# Fitting a minibinder to a YkgJ family cysteine cluster protein

A surface built largely from loops, with oily, polar and charged groups side by side, poses a chemical problem: a binder must shield some groups from water without leaving others short of partners. Such a site lies on our target, a YkgJ family cysteine cluster protein from Burkholderiaceae. All structures and outcomes here are computed, not measured.

Target sequence: MASVSKELLEEEDTIARTVGLMNSGVRPKLRKIYALVDKLVDAAGPFVACKRGCSACCHININITEVEAQVIEEQTGRLYTRLATPVRHPLDKFTGVPCPFLVDGVCSIYSVRPFMCRHHLSFNLDAYWCAPESAHLAEMPMVSFGAAKQAHRSVTRLDTGGIHGDIRDFFP

Starting minibinder, 79 residues: SALTEADKKYWKAAFDSVIDAREEYIAETGDPDAKPSMEEARRRVYAKLLAIDPSLAEFAKTPMGRALFNFSYNRVMSQ

Predicted complex (target, then binder):
Amino acid sequence: MASVSKELLEEEDTIARTVGLMNSGVRPKLRKIYALVDKLVDAAGPFVACKRGCSACCHININITEVEAQVIEEQTGRLYTRLATPVRHPLDKFTGVPCPFLVDGVCSIYSVRPFMCRHHLSFNLDAYWCAPESAHLAEMPMVSFGAAKQAHRSVTRLDTGGIHGDIRDFFP
Amino acid sequence: SALTEADKKYWKAAFDSVIDAREEYIAETGDPDAKPSMEEARRRVYAKLLAIDPSLAEFAKTPMGRALFNFSYNRVMSQ
């Protein structure tokens, strides 16, 4: 957060309006939100990413929306399982269970990883694991980008009727 | 530094213990929104891990054990 510019924070504060004014389908809006979150994470001083086998956040519940599953399907060719209703799991259901797209310690869908996987929830663990010099950050509260999260929810809610579930519900 | 099977075993136990610690704290206070502090949760979780398997309680003292606990605490309490 210390290196995040005022301009970038203002971009985040207005992202819902920005994507609301776009004359486009959901996927261009989603890509714009993803790009913003990636910039915010980079500016906040992201720790060593999963590229060195640091993938702790790939071993938890990963809630995604159906439109995000569609983007993954388009990118990978792997067909997703349609869900008739939203699916919820106990919070610890998939703790320690690798994501279907974690291959040899690397996210095979990194460029199209869902919002949750871009969002700062896993930042503390990856910082410790992948960047020992930053281990003190593992004891800090998680950082989140509330306006970006709200924009993501708004954009994805109407396109697929609010269908969401774990990435493993969509890609068993 | 990939996650080992020992890491995953500890993480599952610690995560479950954080959930249990919060549920107990809610019951004690009568407030469904109550959240123990990280220090109080760590104390409760350590006791639970020790009761399950002393080796898990020892793991909790390591840098990895602390990192996995901190993550689990933040994840559970953000709900």

Each candidate is made from, and compared with, the template, meaning the highest-ranked design so far. The first template is the starting design, which cannot be placed on the target with confidence.

## 1. Candidate N74F

Q: Is the effect of N74F on predicted affinity enhancing, neutral or detrimental?

A: Detrimental. An aromatic ring replaces the polar amide of Asn74 in the binder's helix 4. Neither version has a reliable placement, so contacts cannot explain the result. The template stays.

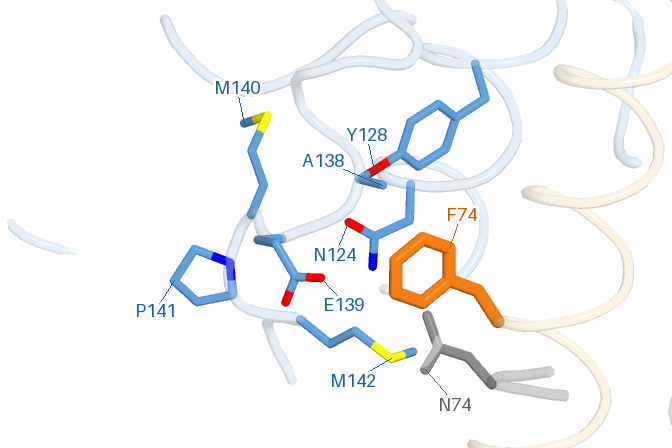
N74F with target residues including Asn124, Tyr128 and Met142; close-ups show the old side chain in gray, the new in orange and target residues in blue. The close-ups each come from a single predicted structure, whose polar contacts are dashed; the description keeps to bonds found in a majority of the models.

## 2. Candidate D7E

Q: Consider D7E. Does it raise, lower or preserve predicted binding?

A: It lowers it. Binder Asp7, in helix 1, keeps its negative charge and grows by one carbon. The binding mode remains uncertain, leaving the cause unknown, and the substitution is dropped.

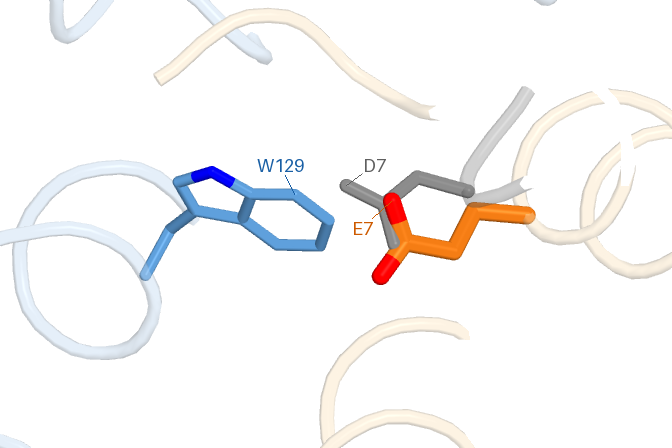
D7E with target Trp129.

## 3. Candidate R66V+A67I

Q: Could R66V+A67I cost the binder some of its grip?

A: Yes, the modelled grip loosens. The binder's helix 4 loses a positive charge and gains two β-branched side chains. These generally suit helices less well than arginine and alanine, but without a trustworthy complex that explanation is a guess. Neither is kept.

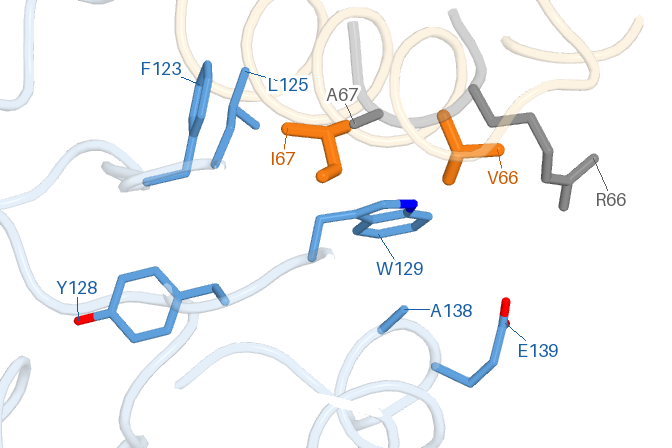
R66V+A67I with target residues including Leu125, Tyr128 and Trp129.

## 4. Candidate R75Y

Q: Does R75Y leave binding intact?

A: Yes, and predicted binding improves. The binder now takes a definite position, with Tyr75 of helix 4 against target Ile60. An uncharged side chain plausibly suits this oily neighbourhood better than arginine does. This candidate becomes the template.

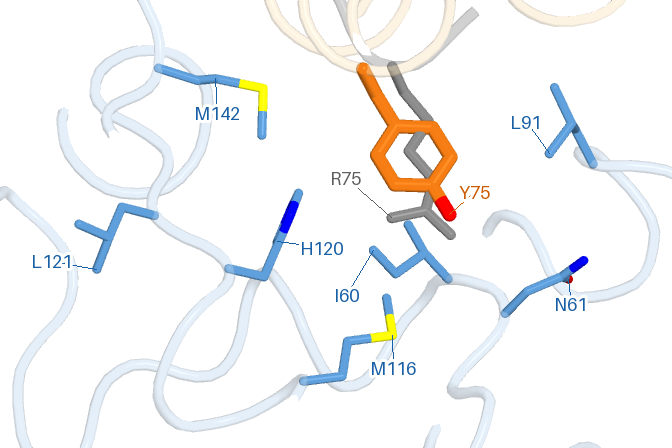
R75Y with target residues including Ile60, Leu91 and His120.

## 5. Candidate F15M+M64N

Q: How would you classify F15M+M64N: enhancing, neutral or detrimental?

A: Enhancing, for computed affinity. In the binder's helix 4, Met64 rests against target Tyr128 and Trp129. Asn64 keeps both contacts and adds hydrogen bonds to Tyr128, through both its backbone and its side chain.

In helix 1, binder Phe15 touches target Leu91, Asp92 and Thr95, whereas the more flexible Met15 gives up Leu91. Meanwhile, binder Ile19 reaches target Leu91 and Asp92, and binder Leu3 meets target Ala56. The hydrogen bonds may help, but neither substitution is tested alone. Both enter the template.

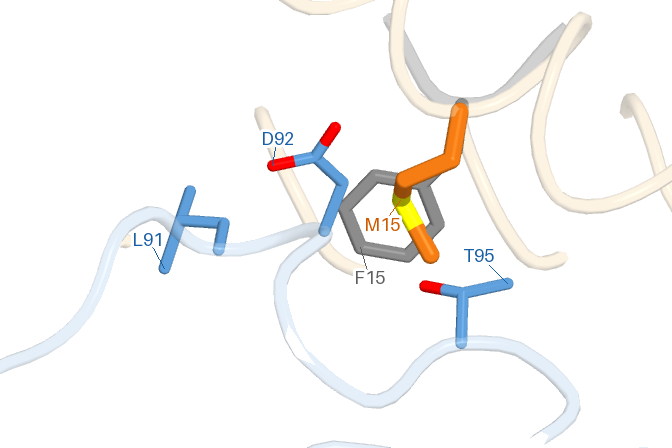
F15M with target Leu91, Asp92 and Thr95.

## 6. Candidate W11F+P63E

Q: Consider W11F+P63E. Does it raise, lower or preserve binding?

A: It roughly preserves predicted binding. Binder Trp11, in helix 1, lies against target His59, Ile60, Thr95 and Leu125, and the smaller Phe11 retains all but Leu125. In helix 4, binder Pro63 only grazes target Tyr128, and Glu63 finds no lasting partner. Binder Lys8 gains contact with target His59, while binder Asn74 loses target Met142. These shifts may offset one another. The template is unchanged.

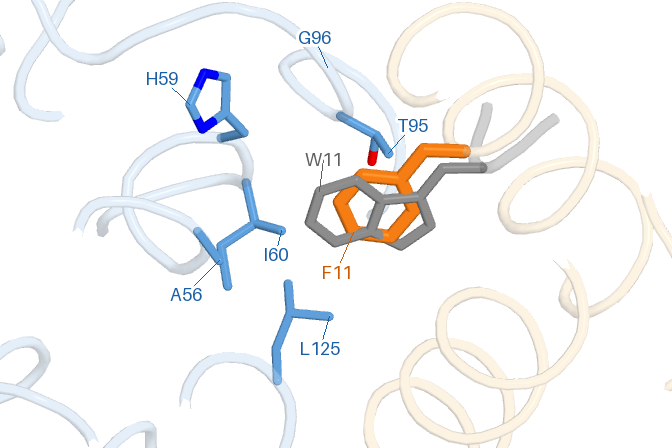
W11F with target residues including His59, Ile60, Thr95 and Leu125.

## 7. Candidate D16R+Y75L

Q: Could D16R+Y75L cost the binder some of its hold on the target?

A: No, the predicted hold tightens greatly. Binder Asp16, in helix 1, sits close to target Asp92, placing two negative charges together. Arg16 forms a salt bridge there instead. In helix 4, binder Tyr75, which in this template touches target Leu91, becomes a leucine with no persistent contact.

Binder Lys12 trades a hydrogen bond to the backbone of target Asp92 for contact with target Thr95, and binder Met15 reaches target Leu91. Turning repulsion into attraction is a likely explanation, though the gain belongs to the pair. Both substitutions are carried forward.

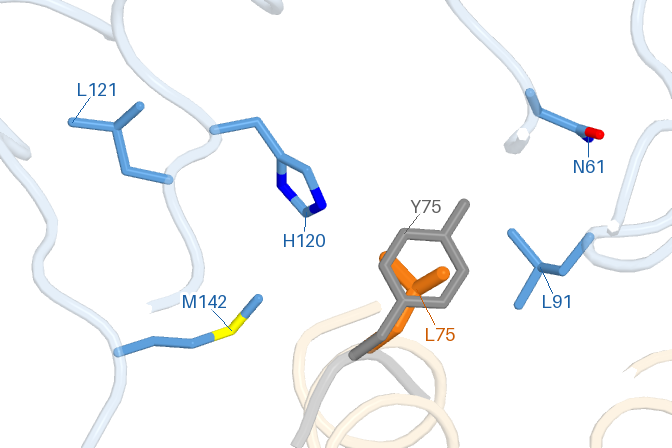
Y75L with target residues including Leu91, His120 and Met142.

## 8. Candidate L3Q+N64Y

Q: Does L3Q+N64Y leave binding intact?

A: No, it severely impairs modelled binding. Leu3, in the binder's opening loop, spans target His59 and Trp129, while the polar Gln3 touches only Trp129. Binder Tyr64 retains the backbone hydrogen bond to target Tyr128 and still leans on it, but loses asparagine's other hydrogen bond and its Trp129 contact.

New contacts from binder Leu68 to target Leu125, and from binder Leu75 to target Ile60, apparently cannot compensate. Either substitution could be responsible, and neither is kept.

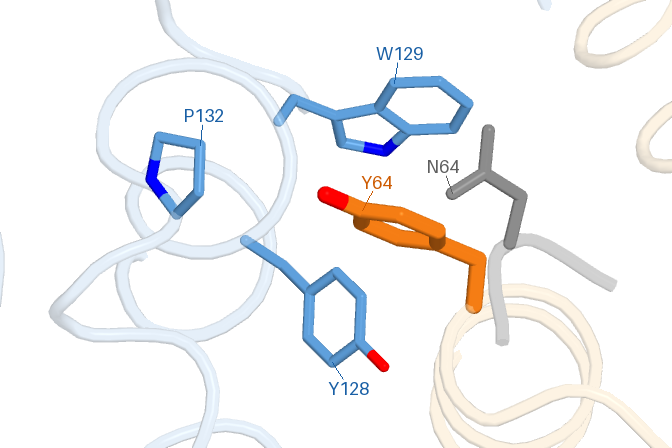
N64Y with target Tyr128, Trp129 and Pro132.

## 9. Candidate W11Y

Q: Is W11Y enhancing, neutral or detrimental for predicted affinity?

A: Detrimental. Binder Tyr11 still touches target His59, Ile60 and Thr95 and adds a hydrogen bond to the backbone of Ala56, but lacks tryptophan's contacts with Gly96 and Leu125. Binder Lys12 and Met15 also lose target Thr95 and Leu91, respectively.

Ring size alone is a doubtful explanation, since phenylalanine is tolerated in candidate 6, albeit with another substitution and on an earlier template. Perhaps accommodating the hydroxyl shifts helix 1. The template keeps Trp11.

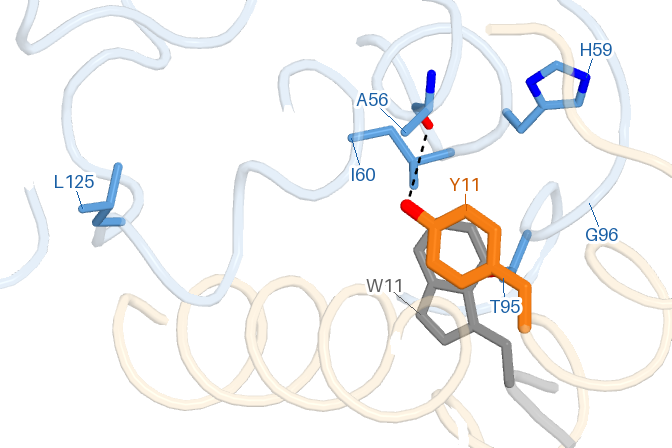
W11Y with target residues including Ala56, Gly96 and Leu125.

## 10. Candidate K8T+K12Y

Q: Take K8T+K12Y. Does it raise, lower or preserve binding?

A: It lowers predicted binding sharply. In the binder's helix 1, Thr8 touches target Gly96 just as Lys8 does, while position 12 moves from target Thr95 to Asp92. These contacts hardly explain so large a fall. Removing two positive charges near the acidic Asp92 may matter, as may threonine's weaker liking for helices. Both lysines stay.

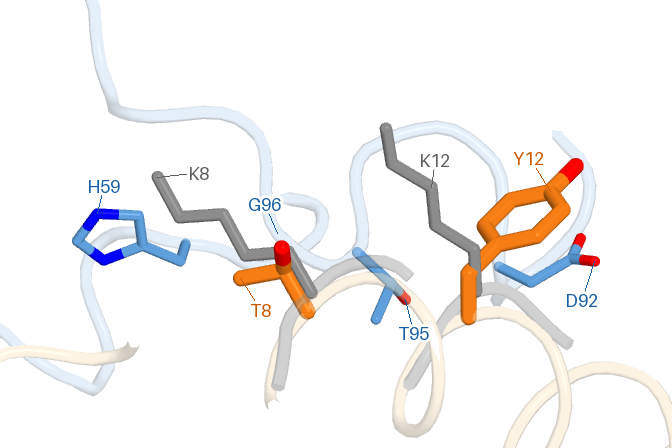
K8T+K12Y with target His59, Asp92, Thr95 and Gly96.

## 11. Candidate L3E+R16E

Q: Could L3E+R16E cost the binder some of its grip?

A: Yes, the computed grip loosens drastically. In the template, binder Leu3 touches target His59 and Trp129, and binder Arg16 pairs with target Asp92. With both replaced by glutamate, the binder has no dependable placement. Renewed repulsion from Asp92 and the loss of an oily contact are reasonable suspects, but cannot be separated. The template stands.

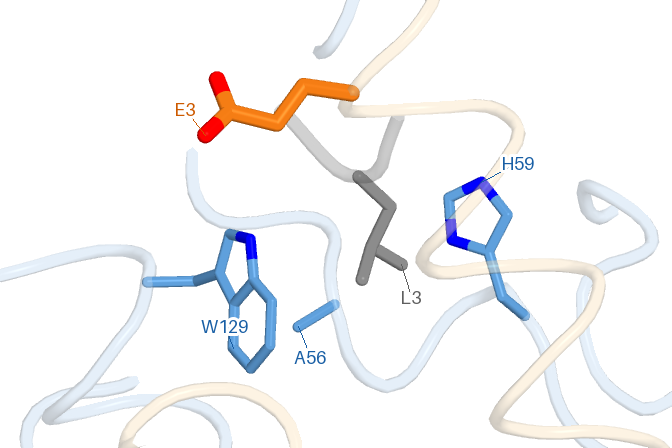
L3E, laid onto the earlier design's pose, with target Ala56, His59 and Trp129.

## 12. Candidate F71W+N74L

Q: Does F71W+N74L leave binding intact?

A: No, it impairs predicted binding. In helix 4, binder Phe71 fits against target Ile60, Ser122 and Leu125. Trp71 keeps only Leu125 of these and picks up Ala56, suggesting that the larger ring sits differently. Binder Leu74 also loses the contact that Asn74 makes with target Met142. Either change may contribute, and both are set aside.

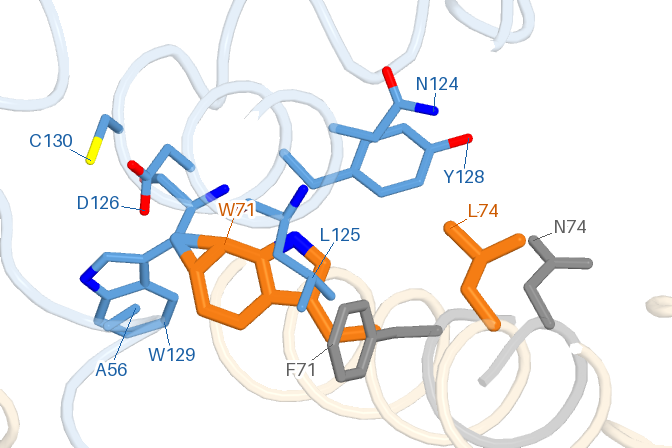
F71W+N74L with target residues including Ala56, Leu125 and Trp129.

## 13. Candidate S1V+P63M

Q: Would you call S1V+P63M enhancing, neutral or detrimental?

A: Detrimental to modelled affinity. At the tip of the binder's opening loop, Ser1 only brushes target Trp129, whereas Val1 rests on it and forms a hydrogen bond between their backbones. Binder Met63 touches target Tyr128, as Pro63 does.

However, binder Trp11 loses target Leu125, and binder Asn64 loses its backbone hydrogen bond to Tyr128. A local gain seems to be outweighed by losses elsewhere. The template stays.

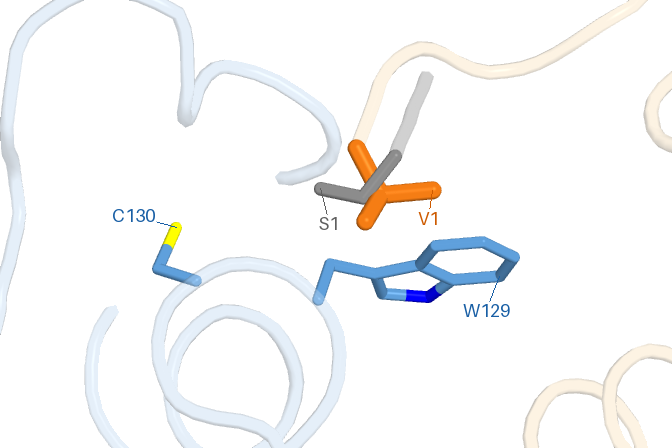
S1V with target Trp129 and Cys130.

## 14. Candidate V76L

Q: Consider V76L. Does it raise, lower or preserve predicted binding?

A: It essentially preserves it. Val76, in the binder's helix 4, scarcely reaches target Leu91. The longer Leu76 settles against it, as does binder Leu75. Because binder Met15 and Ile19 already contact Leu91, further cover may add little. The substitution is not adopted.

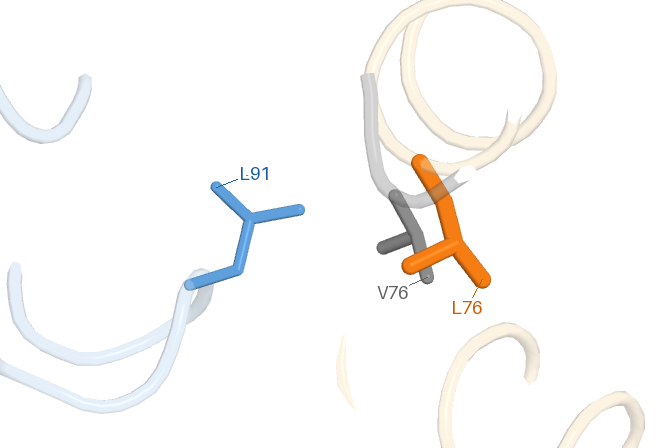
V76L with target Leu91.

## 15. Candidate W11T+N64F

Q: Could W11T+N64F cost the binder some of its hold?

A: Yes, the predicted hold is far weaker. The binder sits differently, and the small Thr11 retains only target Thr95 from tryptophan's broad footprint. Binder Phe64 touches target Ala56, giving up asparagine's hydrogen bonds to Tyr128 and its packing against Tyr128 and Trp129. Two likely anchors change at once, so their shares of the loss are unknown. Neither substitution is kept.

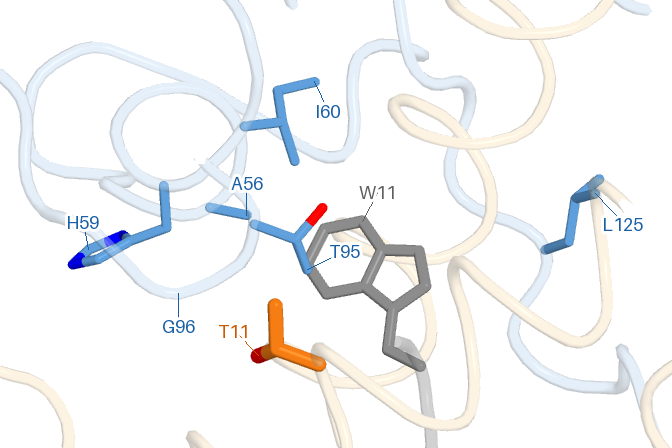
W11T with target residues including His59, Ile60, Thr95 and Leu125.

## What this target wants from a binder

The best design overall is candidate 7, which carries F15M+D16R+M64N+R75L relative to the start. It ranks far above that design, and its interface is predicted with confidence.

Final sequence: SALTEADKKYWKAAMRSVIDAREEYIAETGDPDAKPSMEEARRRVYAKLLAIDPSLAEFAKTPNGRALFNFSYNLVMSQ

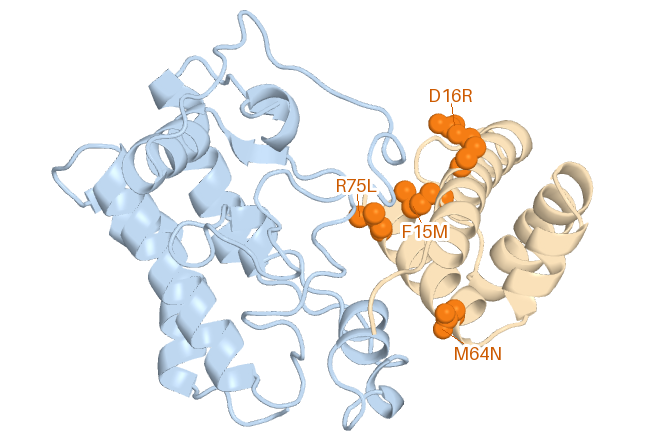
The whole final complex, with the target pale blue, the binder pale orange and side chains that differ from the start as orange spheres.

On the binder's helix 1, the predictions favor a broad aromatic at position 11, where tryptophan spans target His59, Ile60, Thr95, Gly96 and Leu125; phenylalanine may also serve. They favor positive charge toward the target's Asp92 loop, with Arg16 forming the salt bridge and Lys8 and Lys12 retained. The binder's nonpolar Met15 and Ile19 cover target Leu91.

On helix 4, they favor a compact hydrogen-bonding residue, Asn64, beside target Tyr128 and Trp129, with binder Leu3, Ala67 and Leu68 adding nonpolar contact around Trp129. Binder Phe71 fits target Ile60, Ser122 and Leu125, binder Asn74 meets target Met142, and position 75 appears to prefer an uncharged side chain.

The predictions disfavor tyrosine at binder position 11. On the less certain evidence of paired substitutions, they also disfavor threonine there, acids at 16, polar residues at 3 and aromatic rings at 64. Both candidates with a bulky oily residue at 74 fare worse too. Judge any new contact by what the rest of the interface gives up for it.